The binder covers a helical surface of an ATP-binding protein from Pseudonocardia, where leucine and methionine side chains lie among acidic residues and arginines. The binder itself is a minibinder of 64 residues. All structures and effects on binding described here are computed, so they are presumably sensible estimates, but none has been measured.

Target sequence: MNDGRTLSHGGTPRLRLRHRADPVELGRIRRHIAGWARRSGVPEDVTMDLQLAVGEAVANGVEHAYGSGGAGTVEVDVAVRDEPPVAVVVRVTDHGTWRTAPAATGYRGRGLLMIERLAQQVRVLPSSGGTEVCFEIRYPG

Starting binder sequence: MSELEEVEAAFAEFLREKREGSPPGIMRAFKAFAKAFQALSQSDDPEDRELADRRADEVLELLN

The predicted pose of the binder on its target:
């Protein structure tokens, strides 16, 4: 019986977070991500890069999803891909209200440029209620 | 050291590495700057946030 070695919820390590799209939540999200990454065996230098890249992606999603009424959510999905190339795979999705934020400034462009220096396969995709930022941080397993 | 002082110190070190360092040293300095930038960007003081943005723009331009 191999129950201890084969029993896993969903197989590879995964974390899903859902938070209000609010700048005060950024610290909590980063701390959760870092704790999860360390428990999942992600090397410390990758964990630090992950925190930075997720931080930028969440900040961008907060600005994009934020309406004049201040409503919206952000979801962060992270998972380890344990087959080559080994990576932490990230998806940050904003679920703003249907109200469009007035006059967002150019801060989103800066954040995406920073993510591109930290991560690979960076994509920004529209979704029906917001925007999805996807990327991965590869490391030698 | 205050968050503002940390950003300025990380920026100065990035400039030093960009001028004199190796590519791995420059990237380490960039990452240290990015961490300080994120902290200062959360400040309640709009002057802090403006400084962070200005330094980030300068760093990104130099990496270009």
């Amino acid at each position: 019986m191999n129950d201890g070695r084969t029993l896993s919820h969903g197989g590879t390590p995964r974390l899903r977070l859902r938070h209000r799209a609010d700048p005060v939540e950024l610290g909590r999200i980063r701390r959760h991500i870092a704790g999860w990454a360390r428990r999942s065996g992600v090397p410390e230098d990758v964990t630090m890069d992950l925190q930075l890249a997720v931080g930028e992606a969440v900040a961008n999603g907060v600005e994009h999803a934020y309406g004049s009424g201040g409503a919206g959510t952000v979801e962060v999905d992270v998972a380890v891909r344990d087959e080559p190339p080994v990576a932490v795979v990230v998806r940050v999705t904003d679920h703003g209200t249907w109200r469009t934020a007035p006059a967002a400034t150019g801060y989103r462009g800066r954040g995406l440029l920073m993510i591109e220096r930290l991560a690979q396969q960076v994509r920004v995709l529209p979704s029906s209620g917001g925007t999805e930022v996807c990327f991965e941080i590869r490391y030698p397993g | 050291m205050s968050e503002l002082e940390e950003v300025e110190a990380a920026f100065a070190e990035f400039l030093r590495e960009k001028r004199e360092g190796s590519p791995p040293g420059i990237m380490r300095a960039f990452k240290a700057f990015a961490k300080a930038f994120q902290a200062l960007s959360q400040s309640d003081d709009p002057e802090d946030r403006e400084l962070a943005d200005r330094r980030a723009d300068e760093v990104l331009e130099l990496l270009n």

The binder's second helix sets F30, K31, F33, A34, F37 and Q38 against a patch that includes target L52, M114 and L118, with polar links from K31 to target D49 and from Q38 to target E56. On its third helix, D53 and D57 form salt bridges with target R110, L60 lies against target R110, L113 and M114, and L63 meets target R117.

## Mutant 1

With D53Q, L60N and L63M, predicted binding is far weaker than for the starting design. The mutant cannot be placed reliably on the target, so its new contacts are unknown. Polar asparagine may be a poor substitute for leucine beside target L113 and M114, although its effect cannot be separated from the others.

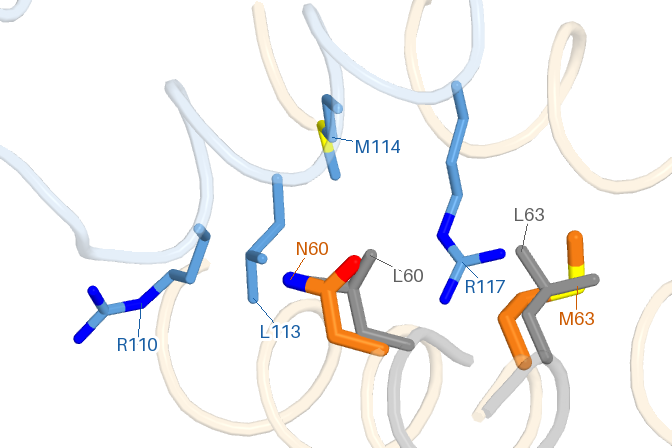
L60N and L63M near target R110, L113, M114 and R117, with old side chains in gray, new ones in orange and target residues in blue. These views use one predicted model apiece and draw its polar contacts as dashes; the text counts only contacts that most of the models share.

## Mutant 2

Combining K35F and Q38E on the starting design is computed to be unfavorable. F35 rests against target M48 and L52, which the lysine only grazed. E38 gains a salt bridge to target R30, but loses the glutamine's hydrogen bonds to target E56 and the L52 backbone. The likely cost is replacing a hydrogen bond donor with a negative charge beside the acidic E56.

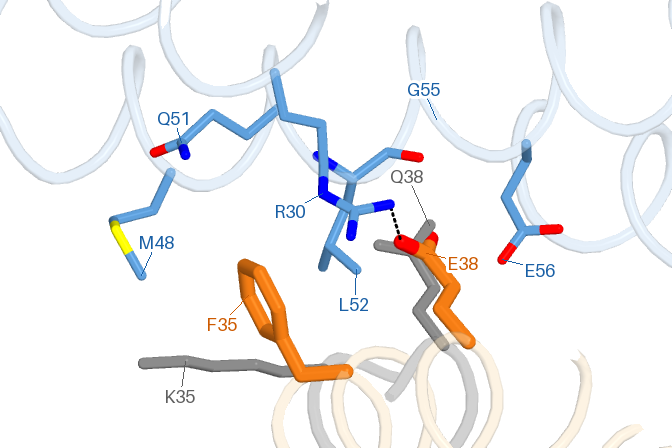
Q38E and K35F with target R30, M48, L52 and E56.

## Mutant 3

K35F paired with Q42E gives a better predicted binder than the starting design. F35 again covers target M48 and L52, while position 42, formerly only brushing target P23 and L26, forms a salt bridge with target R30. This suggests that an acid reaches R30 more profitably from position 42, leaving binder Q38 intact. Both mutations are carried forward.

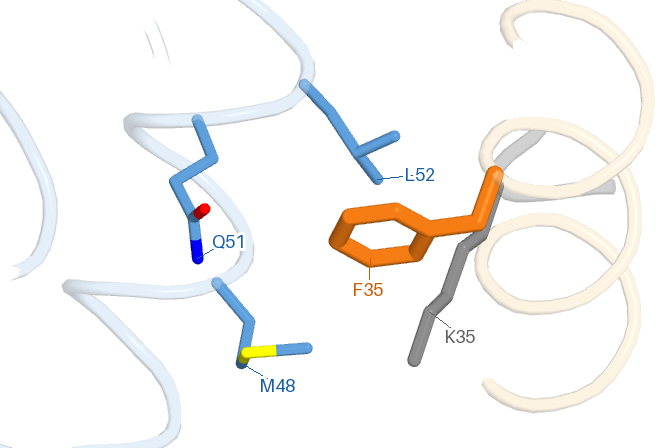
K35F beside target M48, Q51 and L52.

## Mutant 4

F35R, Q38F and D53Y are predicted to diminish binding greatly relative to the best design so far. No dependable arrangement of the complex emerges. Judging from the old contacts, arginine would put a charge against nonpolar target M48 and L52, and phenylalanine could not supply the hydrogen bonds of binder Q38. Either might contribute, and the part played by D53Y is unresolved.

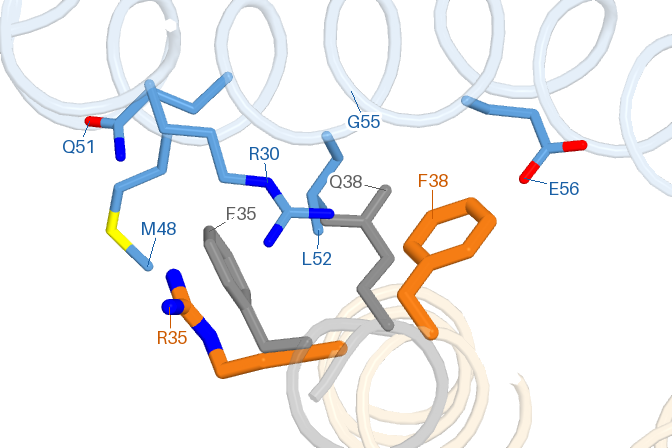
Q38F and F35R near target R30, M48, L52 and E56.

## Mutant 5

The mutant carrying F35Y, D57E and L63P is a much poorer predicted binder. Y35 preserves the ring's contacts and adds a hydrogen bond to the backbone of target M48. Position 57 switches its salt bridge from target R110 to R108, and P63 loses the leucine's contact and backbone hydrogen bond with target R117. Since proline also tends to disrupt helices, the third-helix mutations are the likelier causes.

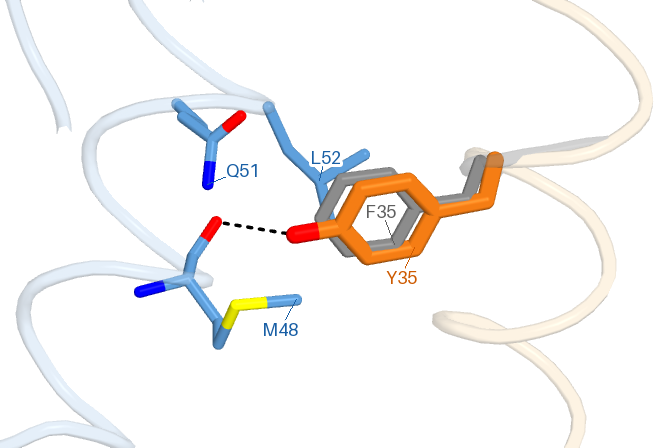
F35Y alongside target M48, Q51 and L52.

## Mutant 6

Predicted binding is weaker with D57W and L63Q. The tryptophan spreads over target G109, R110 and L113, but cannot reproduce the aspartate's salt bridge, and binder D53 no longer nestles against R110. Q63 still contacts target R117, though without the backbone hydrogen bond. The added nonpolar surface apparently does not repay these losses.

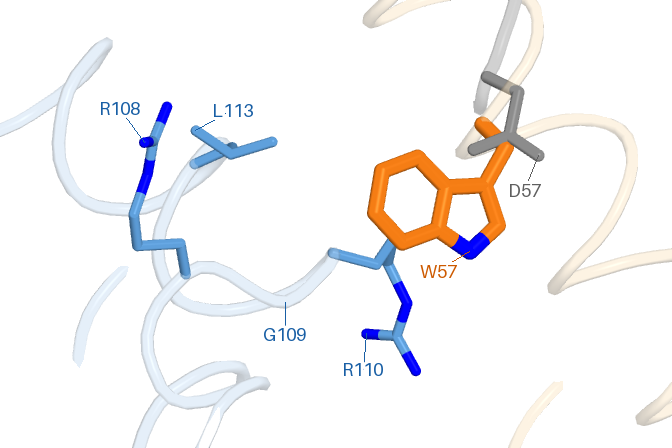
D57W with target R108, G109, R110 and L113.

## Mutant 7

Together, D53E and L63S are computed to be strongly unfavorable. E53 stays against target R110 but forms no salt bridge, despite retaining the negative charge. The small S63 scarcely reaches target R117, which the leucine held through both side chain and backbone. Loosening this end of the third helix plausibly contributes, although neither mutation is tested alone.

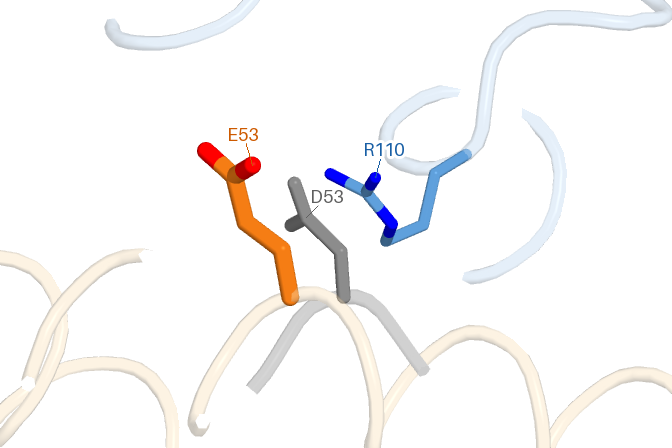
D53E next to target R110.

## Mutant 8

F30Y and E42F leave predicted binding about the same. Y30 keeps the contacts with target M114, R117 and L118, and adds a hydrogen bond to the M114 backbone. F42 exchanges the salt bridge to target R30 for nonpolar contact with target P23, L26, A59 and V62, while binder Q38 gains a hydrogen bond to R30. Gains and losses may cancel, or both mutations may be nearly neutral. Mutant 3 remains the best design so far.

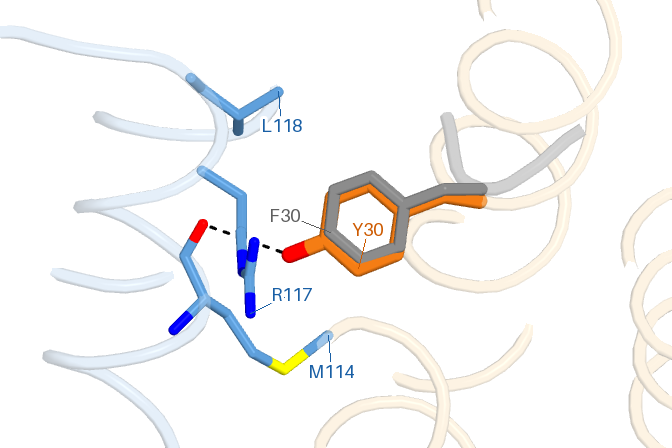
F30Y among target M114, R117 and L118.

## Mutant 9

Introducing F30D, F35Y and D57N makes predicted binding far weaker. The binder's position becomes uncertain, so any explanation rests on the earlier structure. Aspartate would replace a large ring with a small charged group beside target M114 and L118, where shedding water is probably costly. Asparagine at position 57 also removes a charge that paired with target R110.

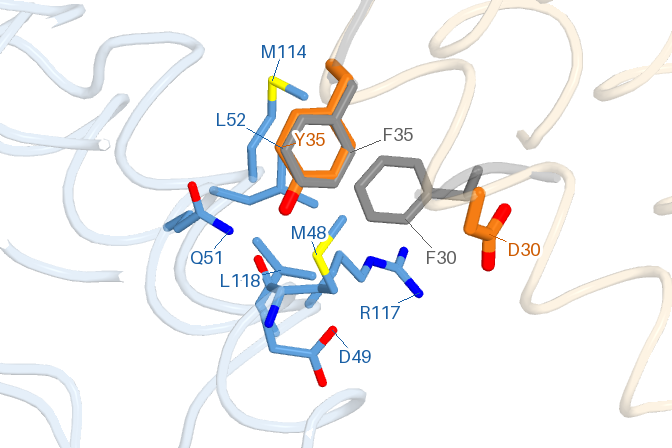
F35Y and F30D, superimposed on the earlier design's pose, with target M48, L52, M114, R117 and L118.

## Mutant 10

A34R, F35I and F37H yield a far poorer predicted binder, for which no trustworthy binding mode is found. Previously, binder A34 and F35 lay against target L52, and F37 against target R110 and M114. A long, charged arginine may not fit the alanine's space, while isoleucine and histidine offer less nonpolar surface than the rings they replace.

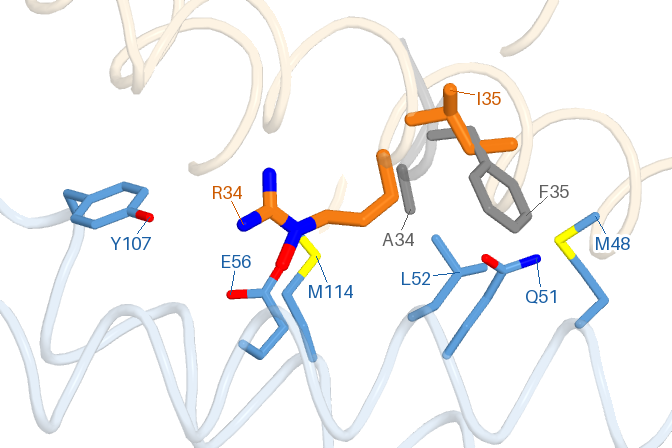
A34R and F35I near target M48, L52, E56 and M114.

## Mutant 11

F37Y and S41R are predicted to boost binding. Y37 maintains the phenylalanine's contacts with target R110 and M114. Whereas the serine had no consistent partner, R41 forms salt bridges with target E56 and E63, and binder Q38 gains a hydrogen bond to target R30. Reaching this acidic patch is a reasonable explanation, though the tyrosine may also contribute. This becomes the best design so far.

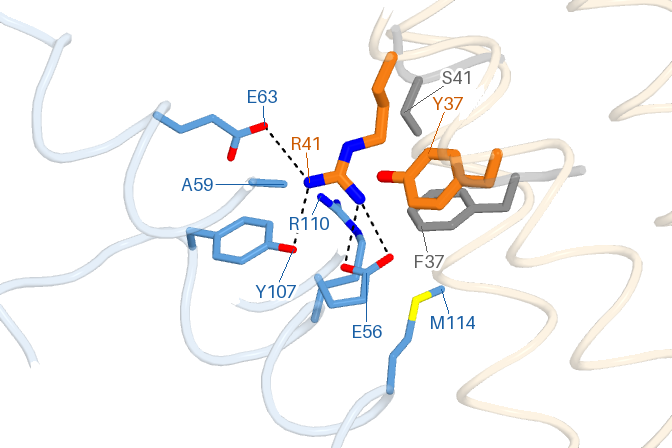
F37Y and S41R with target E56, E63, R110 and M114.

## Mutant 12

The combination of Y37H and L60R is computed to be highly unfavorable. H37 withdraws from target R110 and M114 and only skims target E56. R60 remains beside target R110 and L113 but also leaves M114, and binder D53 loses its salt bridge to R110. Uncovering the methionine and bringing a positive charge toward an arginine are both plausible penalties.

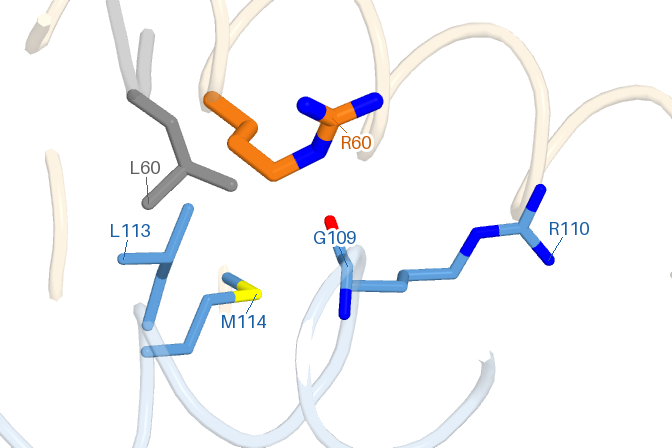
L60R beside target G109, R110, L113 and M114.

## Mutant 13

Predicted binding is stronger with F11Y and P24A. Neither position, in the binder's first and second helices respectively, contacts the target consistently before or after mutation. Elsewhere, binder K31 settles against target D49, while R41 loses its salt bridge to target E63 and Q38 its hydrogen bond to target R30. These contacts do not explain the gain. Both mutations are retained.

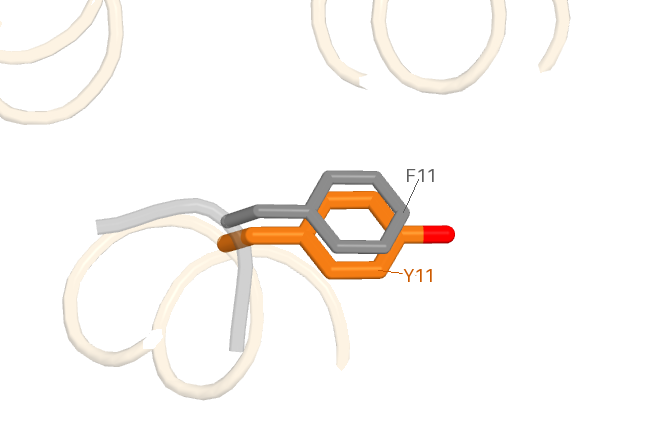
F11Y, with no target residue near enough to be drawn.

## Mutant 14

Adding E6R, A34V and D53Y is computed to be favorable. V34 keeps the alanine's contact with target L52 and extends to target M114, suggesting that a slightly larger nonpolar group fills this space better. Y53 lies against target R110 without the former salt bridge, which thus appears dispensable here, and R6 has no stable target contact. No single mutation can be credited, and all three enter the best design so far.

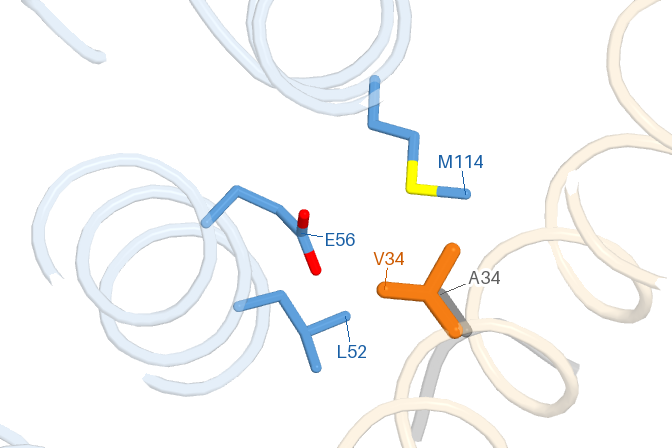
A34V with target L52, E56 and M114.

## Mutant 15

A56F with L60F produces a poorer predicted binder. F56 reaches target M114, which the alanine hardly met, but F60 loses the leucine's contact with it while staying against target R110 and L113. Binder Y37 also leaves M114, and F30 separates from target R117 and L118. The added rings may crowd the interface and displace the second helix.

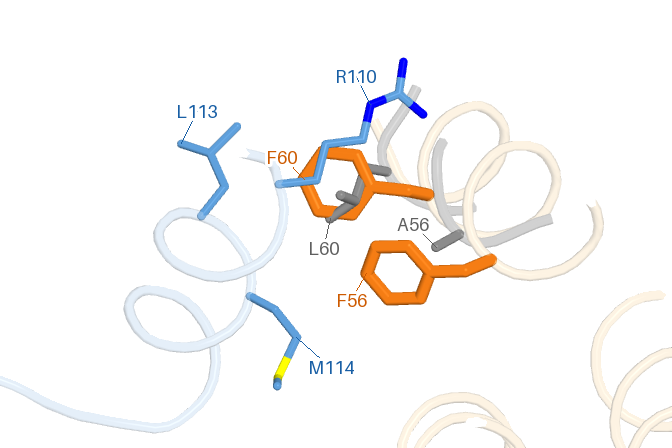
L60F and A56F near target R110, L113 and M114.

## Mutant 16

F30R and E42S are predicted to diminish binding sharply, and the complex is too uncertain to assign new contacts. Arginine would replace the ring against target M114 and L118 with a positive charge close to target R117. Serine cannot keep the salt bridge to target R30, but mutant 8 gives that up without a net penalty, which makes F30R the stronger suspect.

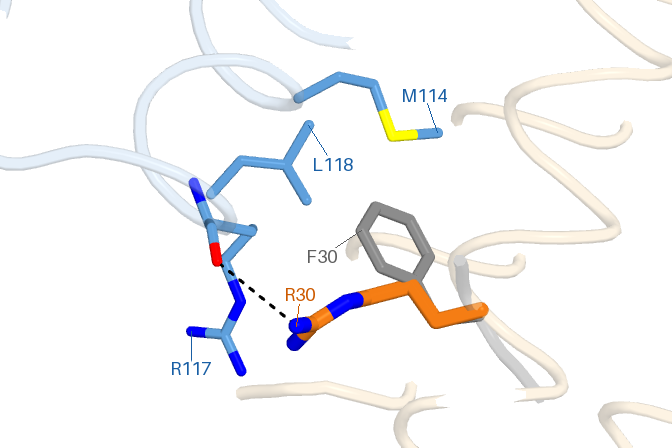
F30R alongside target M114, R117 and L118.

## The resulting design

The best design overall is mutant 14, a far better predicted binder than the starting design, with a confidently modelled interface. It carries E6R, F11Y, P24A, A34V, K35F, F37Y, S41R, Q42E and D53Y.

Final binder sequence: MSELERVEAAYAEFLREKREGSPAGIMRAFKAFVFAYQALRESDDPEDRELAYRRADEVLELLN

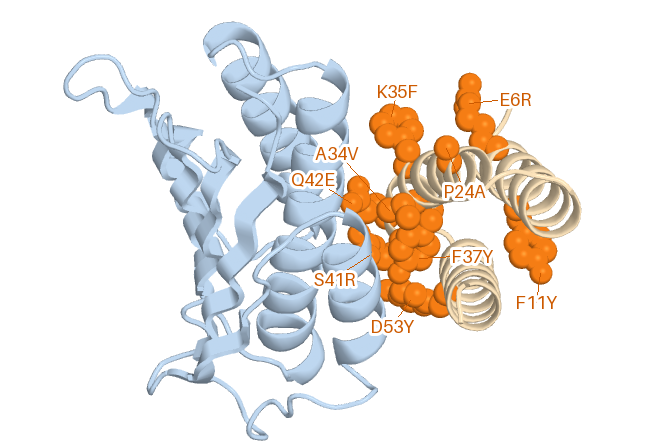
The whole final complex, with the target in pale blue, the binder in pale orange and side chains that differ from the start as orange spheres.

The predictions favor a binder that covers the target's nonpolar M48, L52, L113, M114 and L118 with side chains of well-matched size: aromatic rings at binder positions 30, 35 and 37, a small nonpolar residue such as valine at 34, and leucine at 60. Leucine at 63 holds target R117. Every mutant altering 57, 60 or 63 fares worse, although always in combination with other mutations.

Around this core, the predictions favor complementary polar groups: binder K31 against target D49, Q38 hydrogen bonded to target E56 and the L52 backbone, R41 against target E56, E42 against target R30, and D57 against target R110. Positions 42 and 53 appear more permissive, each accepting an aromatic ring in one combination. The changes to avoid, as far as grouped mutations can show, are charges at binder positions 30, 34, 35 or 60, histidine at 37, loss of the amide at 38, proline at 63, and bulky rings at 56 and 60 together.